Our target was uL14, a protein of the large ribosomal subunit. The site was a patch of hydrophobic strand residues, bordered by a short helix and by loops rich in lysine and aspartate.

The target sequence: MKAINAKVTRALVQGSTLATCDNSGAKLIKIISIKKLKTTKKRMPAAGIGDLFLASVKKGKPEMRKQVVFAVLVRQRKEYRRPDGTRVKFEDNAAVILKDDKGNPKGTLLKGPVAKEAAARWPGVSKIASIII

The starting binder, a nanobody: QVQLQESGGGLVQAGGSLRLSCVASGRTISGDLMVWFRQAPGKERKFVAAIMRSMIMYAESVKGRFTISRDNAKNTVHLQMNSLKPEDTAVYYCHSNALRDNKAYWGKGTQVTVSS

Structure prediction before any mutation:
């Protein structure tokens, strides 16, 4: 039985910018809204690994710029803890652009590793990931 | 050609309500990500609300007061705005993205003015 609770520390807020790690045509995105899974907590909305958010495309191919898209965070610099006691952090923050609200990626390739928490939550991302850690 | 036309703006007193509509022509928007933005004079455009199928998201500043909805039969997205405040004064823009296409569309906007 696998543990279902990584304690993902959420550090990216509305207005944060981050790069994509896919070949969707978007290179830099800005978070405009984060999908909340729970209410009633006294916390600012923030995104962490595996979270779905809306973003605007700031850099990329001309046809992608100024579009609003869904994205999923697949790497984060902020350290978080896994149930086995392992602490994980990545060298960068990175997102994957989606073509729908179901988690299907727009691109066909991901550069670099994908956190296993994101891959587990989003099968479409897992299918195009080269390395899951 | 795809066109988005906003309507329903106007002048209203604080505490009042308005219902904005965004009617699309040239494409069926039932599967699109539909977004309302607003822009006050001299400010950046700010996110208000989004809908795609059953997924709905709101800016914190409008949560509980505004409701986004879609009428697929009329190819229209609505924004019901209740308990309006002077800080809601802005031009409201409709945006659509099919997410599969590389094209996005913006309406021309509708003015909402909330007097105190």
């Amino acid at each position: 039985m696998k543990a279902i609770n990584a304690k993902v520390t959420r550090a990216l807020v509305q207005g944060s910018t981050l790069a994509t790690c896919d070949n969707s045509g978007a290179k830099l995105i800005k978070i405009i809204s984060i999908k909340k899974l729970k209410t009633t907590k006294k916390r600012m909305p923030a995104a962490g690994i595996g979270d779905l958010f809306l973003a605007s495309v700031k850099k990329g191919k001309p046809e992608m710029r100024k579009q609003v898209v869904f994205a999923v965070l697949v790497r984060q610099r902020k350290e978080y803890r896994r149930p086995d006691g392992t602490r994980v952090k990545f060298e960068d923050n990175a997102a994957v652009i989606l073509k729908d609200d179901k988690g299907n990626p727009k691109g066909t390739l991901l550069k670099g590793p994908v956190a296993k928490e994101a891959a587990a939550r989003w099968p479409g991302v897992s299918k195009i990931a080269s390395i899951i850690i | 050609q795809v066109q988005l036309q906003e309507s329903g703006g106007g002048l209203v007193q604080a505490g009042g309500s308005l219902r904005l509509s965004c009617v699309a022509s040239g494409r069926t928007i039932s599967g699109d990500l539909m977004v309302w933005f607003r822009q006050a004079p001299g400010k950046e455009r700010k996110f208000v609300a989004a809908i795609m199928r059953s997924m709905i998201m709101y800016a914190e500043s409008v949560k509980g007061r505004f409701t986004i909805s879609r009428d697929n039969a009329k190819n229209t997205v609505h924004l019901q705005m209740n308990s309006l405040k002077p800080e809601d004064t802005a031009v409201y823009y409709c945006h659509s993205n099919a997410l599969r296409d590389n094209k996005a569309y913006w309406g021309k906007g509708t003015q909402v003015t909330v007097s105190s």

Numbering runs sequentially along each chain, rather than by an antibody scheme. Every structure and outcome here came from computation, and none from experiment.

At the start, the binder's CDR1, CDR2 and framework covered the target's Leu54, Val68, Val69 and Phe70, while CDR3 ran alongside the target's Gln67 and reached Lys106.

## Mutant 1: L33F/D101G

We begin with a pair of substitutions. Leu33, in CDR1, rested on the target's Leu54, Val68, Val69 and Phe70, while the binder's Asp101, in CDR3, only grazed the target's Lys106. Predicted engagement with the target faded sharply, and no reliable bound arrangement emerged. The ring may have been too bulky, or glycine may have loosened CDR3, but the two effects could not be separated.

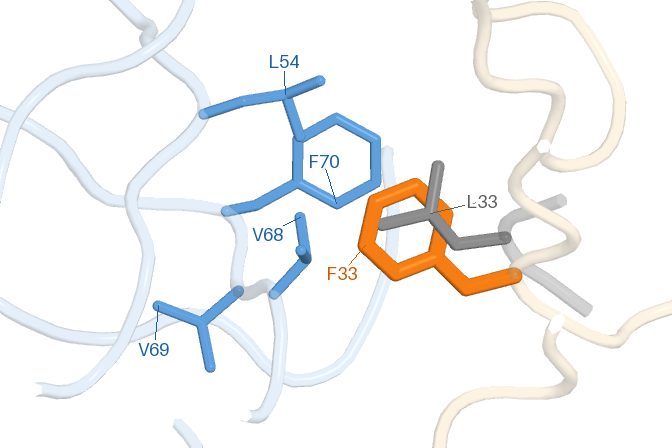
L33F, with the old side chain in gray, the new in orange, and the target's Leu54, Val68, Val69 and Phe70 in blue. The close-ups each come from a single predicted structure, whose polar contacts are dashed; the description keeps to bonds found in a majority of the models.

## Mutant 2: N97S

Asn97, in CDR3, hydrogen-bonded to the target's Gln67 and to the backbone of its Val68. Predicted binding improved after N97S, making this the current lead. Serine kept both bonds, and CDR2 gained contacts with the target's Leu54, Lys99 and Asp101. Perhaps the shorter side chain let the binder settle closer.

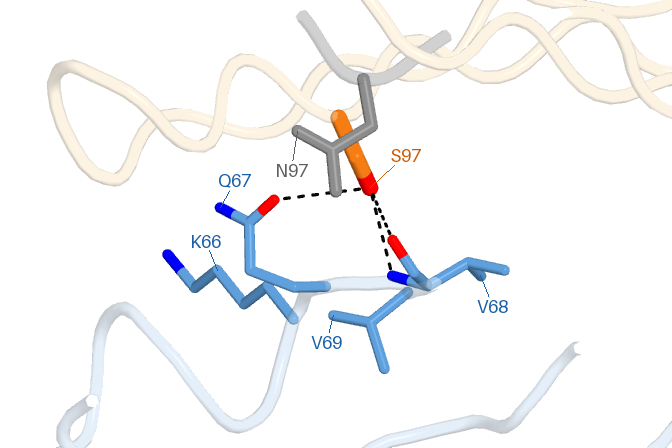
N97S beside the target's Gln67, Val68 and Val69.

## Mutant 3: S97A

Next, alanine removed the hydroxyl from the binder's Ser97, the partner of the target's Gln67 and Val68. S97A was predicted to leave the binder holding far less tightly. Alanine hardly reached either residue, and the binder's Lys103 lost its backbone bond to Gln67. Small size alone was apparently insufficient without a hydrogen-bonding group.

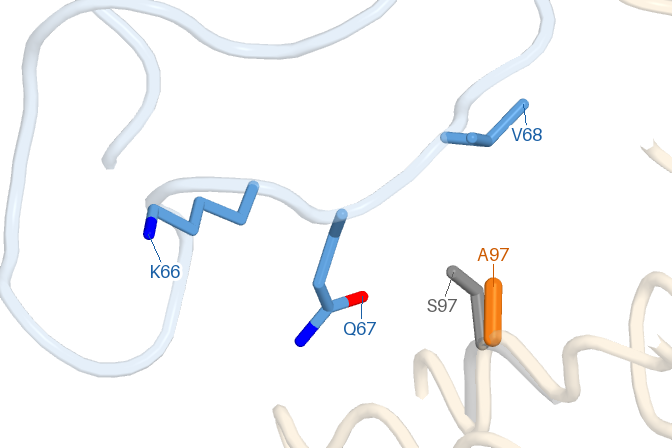
S97A with the target's Lys66, Gln67 and Val68.

## Mutant 4: V35M/S54H

The binder's Val35 lay against the target's Val68, and Ser54, in CDR2, hydrogen-bonded to the target's Asp101. The computed verdict on the pair was strongly destabilizing for binding. Methionine still met Val68, but histidine merely brushed Asp101, and the binder's Leu33 came away from the target's Val68 and Val69. Either larger side chain could have been responsible.

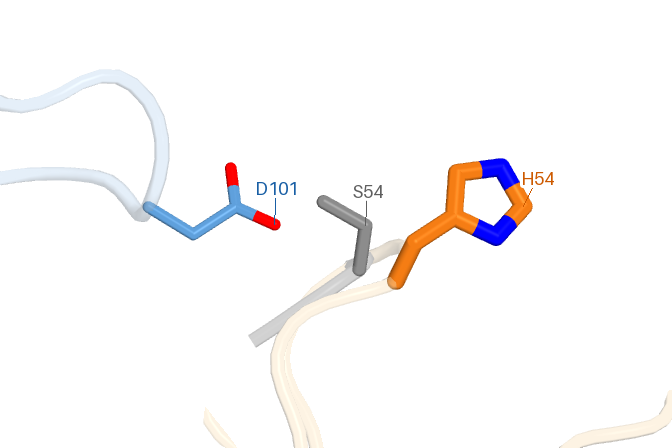
S54H, one of the two substitutions, near the target's Asp101.

## Mutant 5: M55Y

Met55, in CDR2, nestled against the target's Leu52, Phe70 and Asp101. With tyrosine there, modelled binding dropped. The ring touched the target's Leu54 in place of Leu52, while the binder's Leu33, Ala50 and Met52 each gave up a contact. A rigid ring probably fitted less well than a flexible chain.

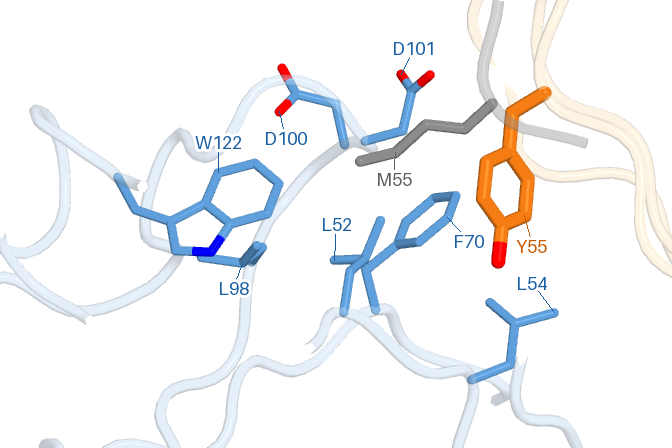
M55Y among the target's Leu52, Leu54, Phe70 and Asp101.

## Mutant 6: M57Y

Met57, also in CDR2, spanned the target's Ser33, Ile34, Lys35, Phe53, Leu54 and Phe70. It seemed that M57Y left predicted affinity much lower. Tyrosine missed Ile34 and Phe53, and neighbouring packing loosened too, suggesting that a flat ring could not follow this surface.

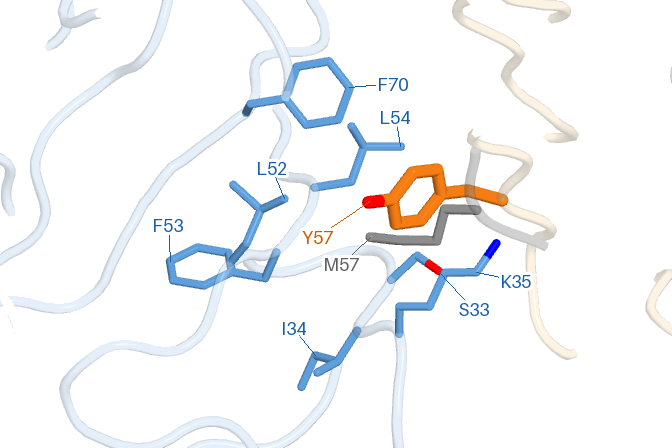
M57Y with the target's Ser33, Ile34, Lys35, Phe53, Leu54 and Phe70.

## Mutant 7: M55W

We return to the binder's Met55 and its partners on the target, Leu52, Phe70 and Asp101. With tryptophan, predicted engagement faded. Like tyrosine, it traded Leu52 for Leu54 and cost the same surrounding contacts, reinforcing the idea that aromatic bulk shifted the binder's seating.

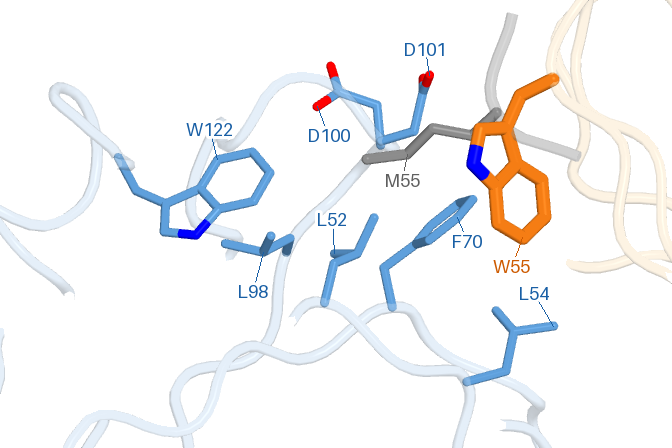
M55W among the target's Leu52, Leu54, Phe70 and Asp101.

## Mutant 8: N102S

Asn102, in CDR3, leaned on the target's Glu63 and hydrogen-bonded to its Lys106. Computed binding deteriorated greatly after N102S. Serine kept both interactions and even added a backbone bond to the target's Gln67, so local contacts did not explain the result. Further off, the binder's Ser54 lost its bonds to the target's Asp101, hinting at a wider shift.

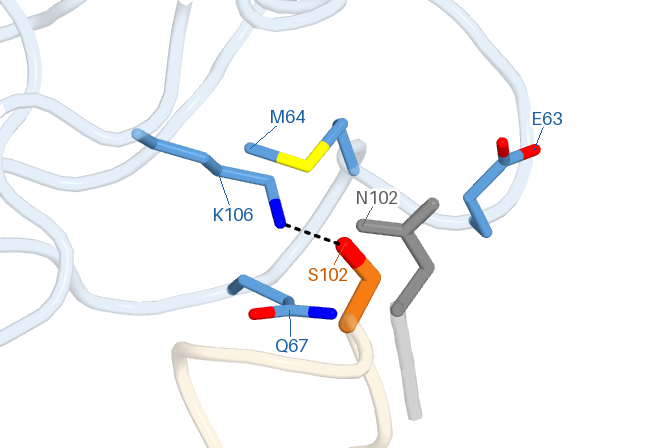
N102S near the target's Glu63, Gln67 and Lys106.

## Mutant 9: M57Q

Here glutamine replaced the binder's Met57, which covered the target's Ser33 to Lys35, Phe53, Leu54 and Phe70. By prediction, the binder then held far less tightly. Only the Lys35 contact survived, and the adjacent Ile56 lost its backbone bond to that lysine. Glutamine has roughly methionine's length, so its polarity was the likely problem.

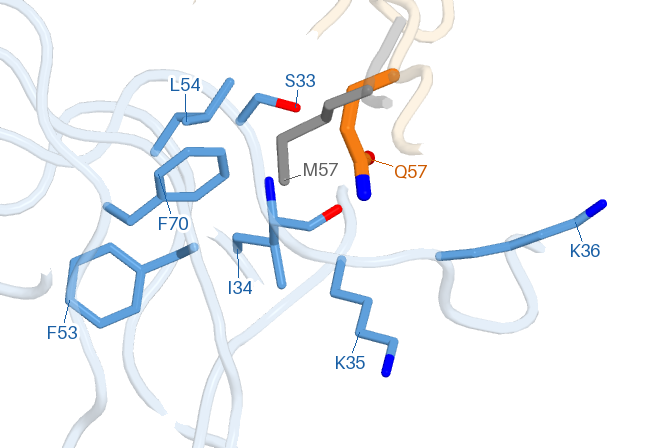
M57Q with the target's Ser33, Ile34, Lys35, Phe53, Leu54 and Phe70.

## Mutant 10: I56R

Ile56, in CDR2, made a backbone hydrogen bond to the target's Lys35. I56R was computed to destabilize binding severely. Arginine found no lasting contact, and a new salt bridge from the binder's Arg53 to the target's Asp101 did not compensate. Positive charge may have been unwelcome near the target's Lys35 and Lys36.

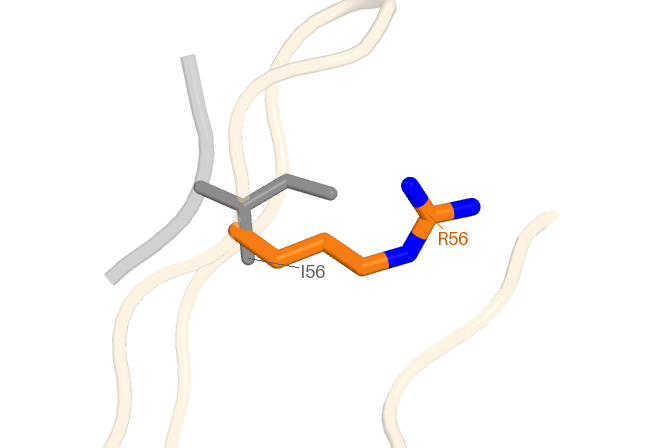
I56R, with no target residue close enough to be drawn.

## Mutant 11: K103A

Lys103, in CDR3, bonded to the target's Gln67 through its backbone. With alanine in its place, modelled binding rose, and this mutant became the current lead. The bond persisted and no other contact changed, leaving the gain unexplained. Shedding positive charge near a lysine-rich surface was one possibility.

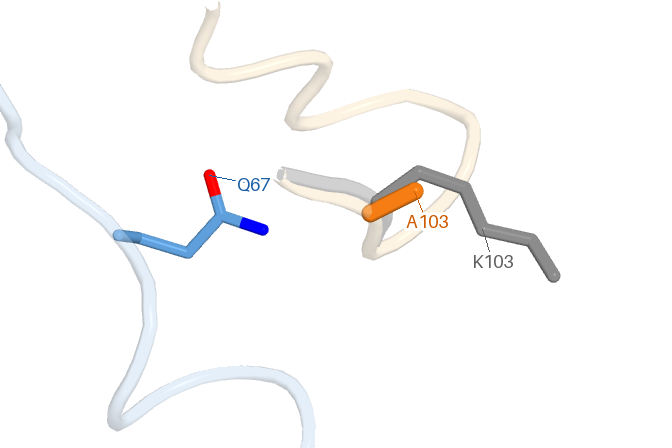
K103A beside the target's Gln67.

## Mutant 12: R53G/A98S

Arg53, in CDR2, rested on the target's Asp101, and Ala98, in CDR3, just reached its Gln67. Together, the substitutions appeared to leave predicted affinity higher, and both entered the current lead. Glycine scarcely touched Asp101, while Ser98 made a backbone bond to Gln67 and the binder's Leu99 gained packing on the target's Met64 and Lys106. A snugger CDR3 was a plausible cause, though neither substitution was tested alone.

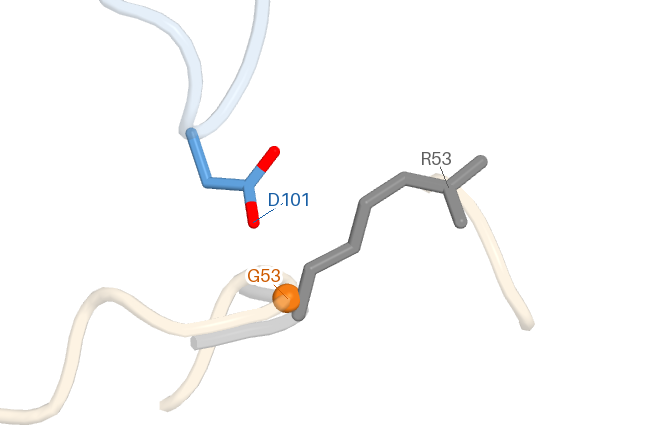
R53G, one of the two substitutions, near the target's Asp101.

## Mutant 13: L99M

The binder's Leu99 now touched the target's Met64, Gln67, Val69 and Lys106. With methionine, predicted engagement remained steady, and the current lead stayed. The new side chain exchanged Met64 for the target's Lys99 and kept the backbone bond to Lys106. The binder's Ser97 and Ala103 lost bonds to Gln67 while Ala104 gained packing there, so the changes may have balanced.

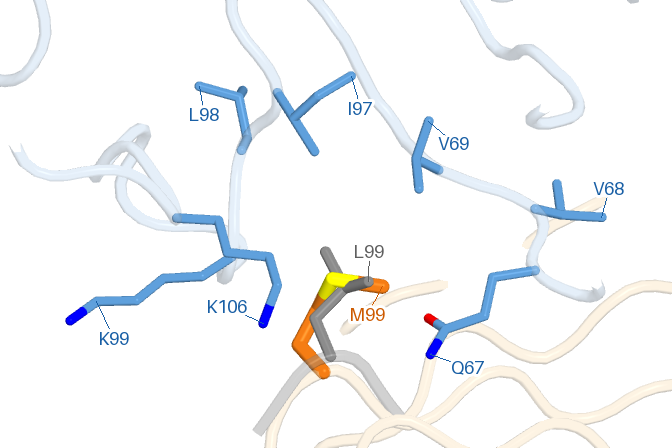
L99M among the target's Gln67, Val69, Lys99 and Lys106.

## Mutant 14: S97T

The binder's Ser97 both packed against and hydrogen-bonded to the target's Gln67 and Val68. Predicted binding deteriorated after S97T. Threonine kept the bond to the Val68 backbone, but the bonds to Gln67 from this position and from Ser98 disappeared. The extra methyl group probably crowded a close-fitting spot.

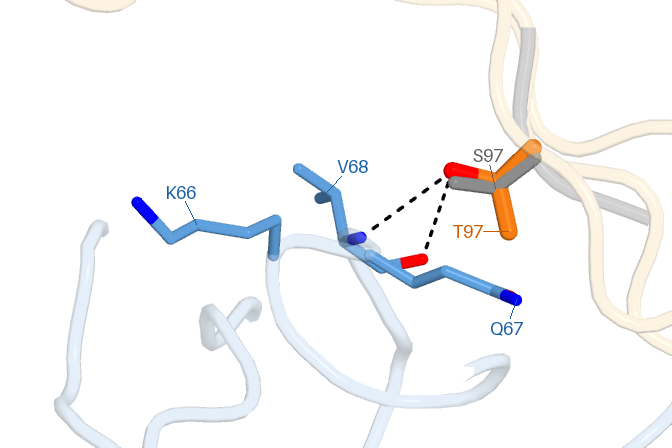
S97T with the target's Lys66, Gln67 and Val68.

## Mutant 15: S54D

The binder's Ser54 held the target's Asp101 through both backbone and side chain. S54D was predicted to leave binding about as tight, and was not carried forward. Aspartate kept the backbone bond despite bringing like charges together, suggesting that this bond mattered more than the hydroxyl.

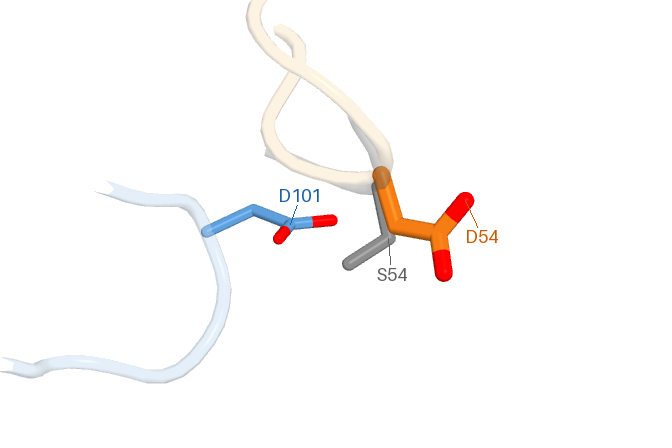
S54D beside the target's Asp101.

## Mutant 16: I56E

Glutamate next replaced the binder's Ile56, whose backbone bonded to the target's Lys35. The computed verdict was neutral, leaving the current lead in place. The bond survived and no salt bridge appeared. Given the arginine result, this position seemed to tolerate negative charge better than positive.

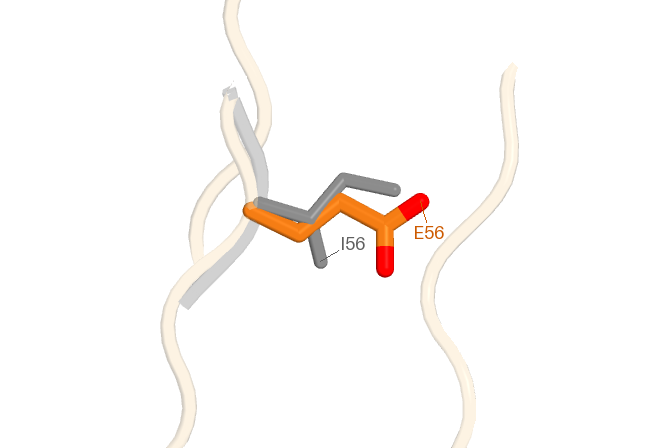
I56E, with no target residue close enough to be drawn.

## Mutant 17: L33I

The binder's Leu33 sat on the target's Leu54, Val68, Val69 and Phe70. With isoleucine, modelled binding held steady, and the current lead was retained. Isoleucine touched only Val69 and Phe70, but the binder's Met55 and Met57 picked up the target's Leu98 and Leu52 respectively, perhaps making up the difference.

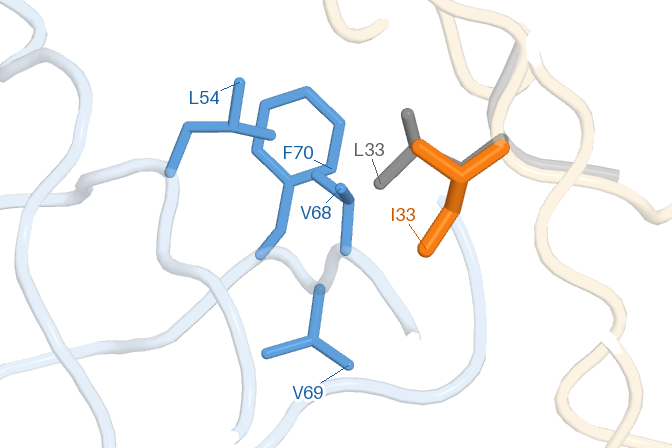
L33I with the target's Leu54, Val68, Val69 and Phe70.

## What the target asked for

The best design overall was mutant 12, carrying R53G/N97S/A98S/K103A. It was predicted to bind far better than the starting nanobody, with a confidently modelled interface.

Its sequence: QVQLQESGGGLVQAGGSLRLSCVASGRTISGDLMVWFRQAPGKERKFVAAIMGSMIMYAESVKGRFTISRDNAKNTVHLQMNSLKPEDTAVYYCHSSSLRDNAAYWGKGTQVTVSS

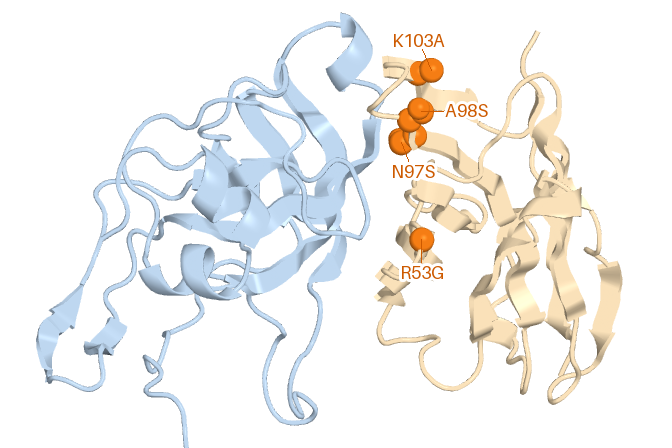
The final complex, with the target in pale blue, the binder in pale orange, and side chains that differ from the start as orange spheres.

So what did the predictions favor? First came a hydrophobic cover for the target's Leu52, Leu54, Val68 and Phe70. That meant leucine or isoleucine at binder position 33 and flexible methionines at 55 and 57, supported by Val35, Phe37 and Phe47. Rings at 55 or 57, and glutamine at 57, were choices to avoid.

Second came close hydrogen bonding from CDR3 to the target's Gln67 and Val68. Binder position 97 was best served by serine, small, polar and unbranched. Leucine or methionine suited 99, asparagine was preferred to serine at 102, and alanine to lysine at 103. Gly53 and Ser98 were supported only as a pair.

Finally, the predictions favored keeping the backbone bonds from binder positions 54 and 56 to the target's Asp101 and Lys35. Acidic side chains were tolerated at both positions without gain, whereas arginine at 56 was one to avoid.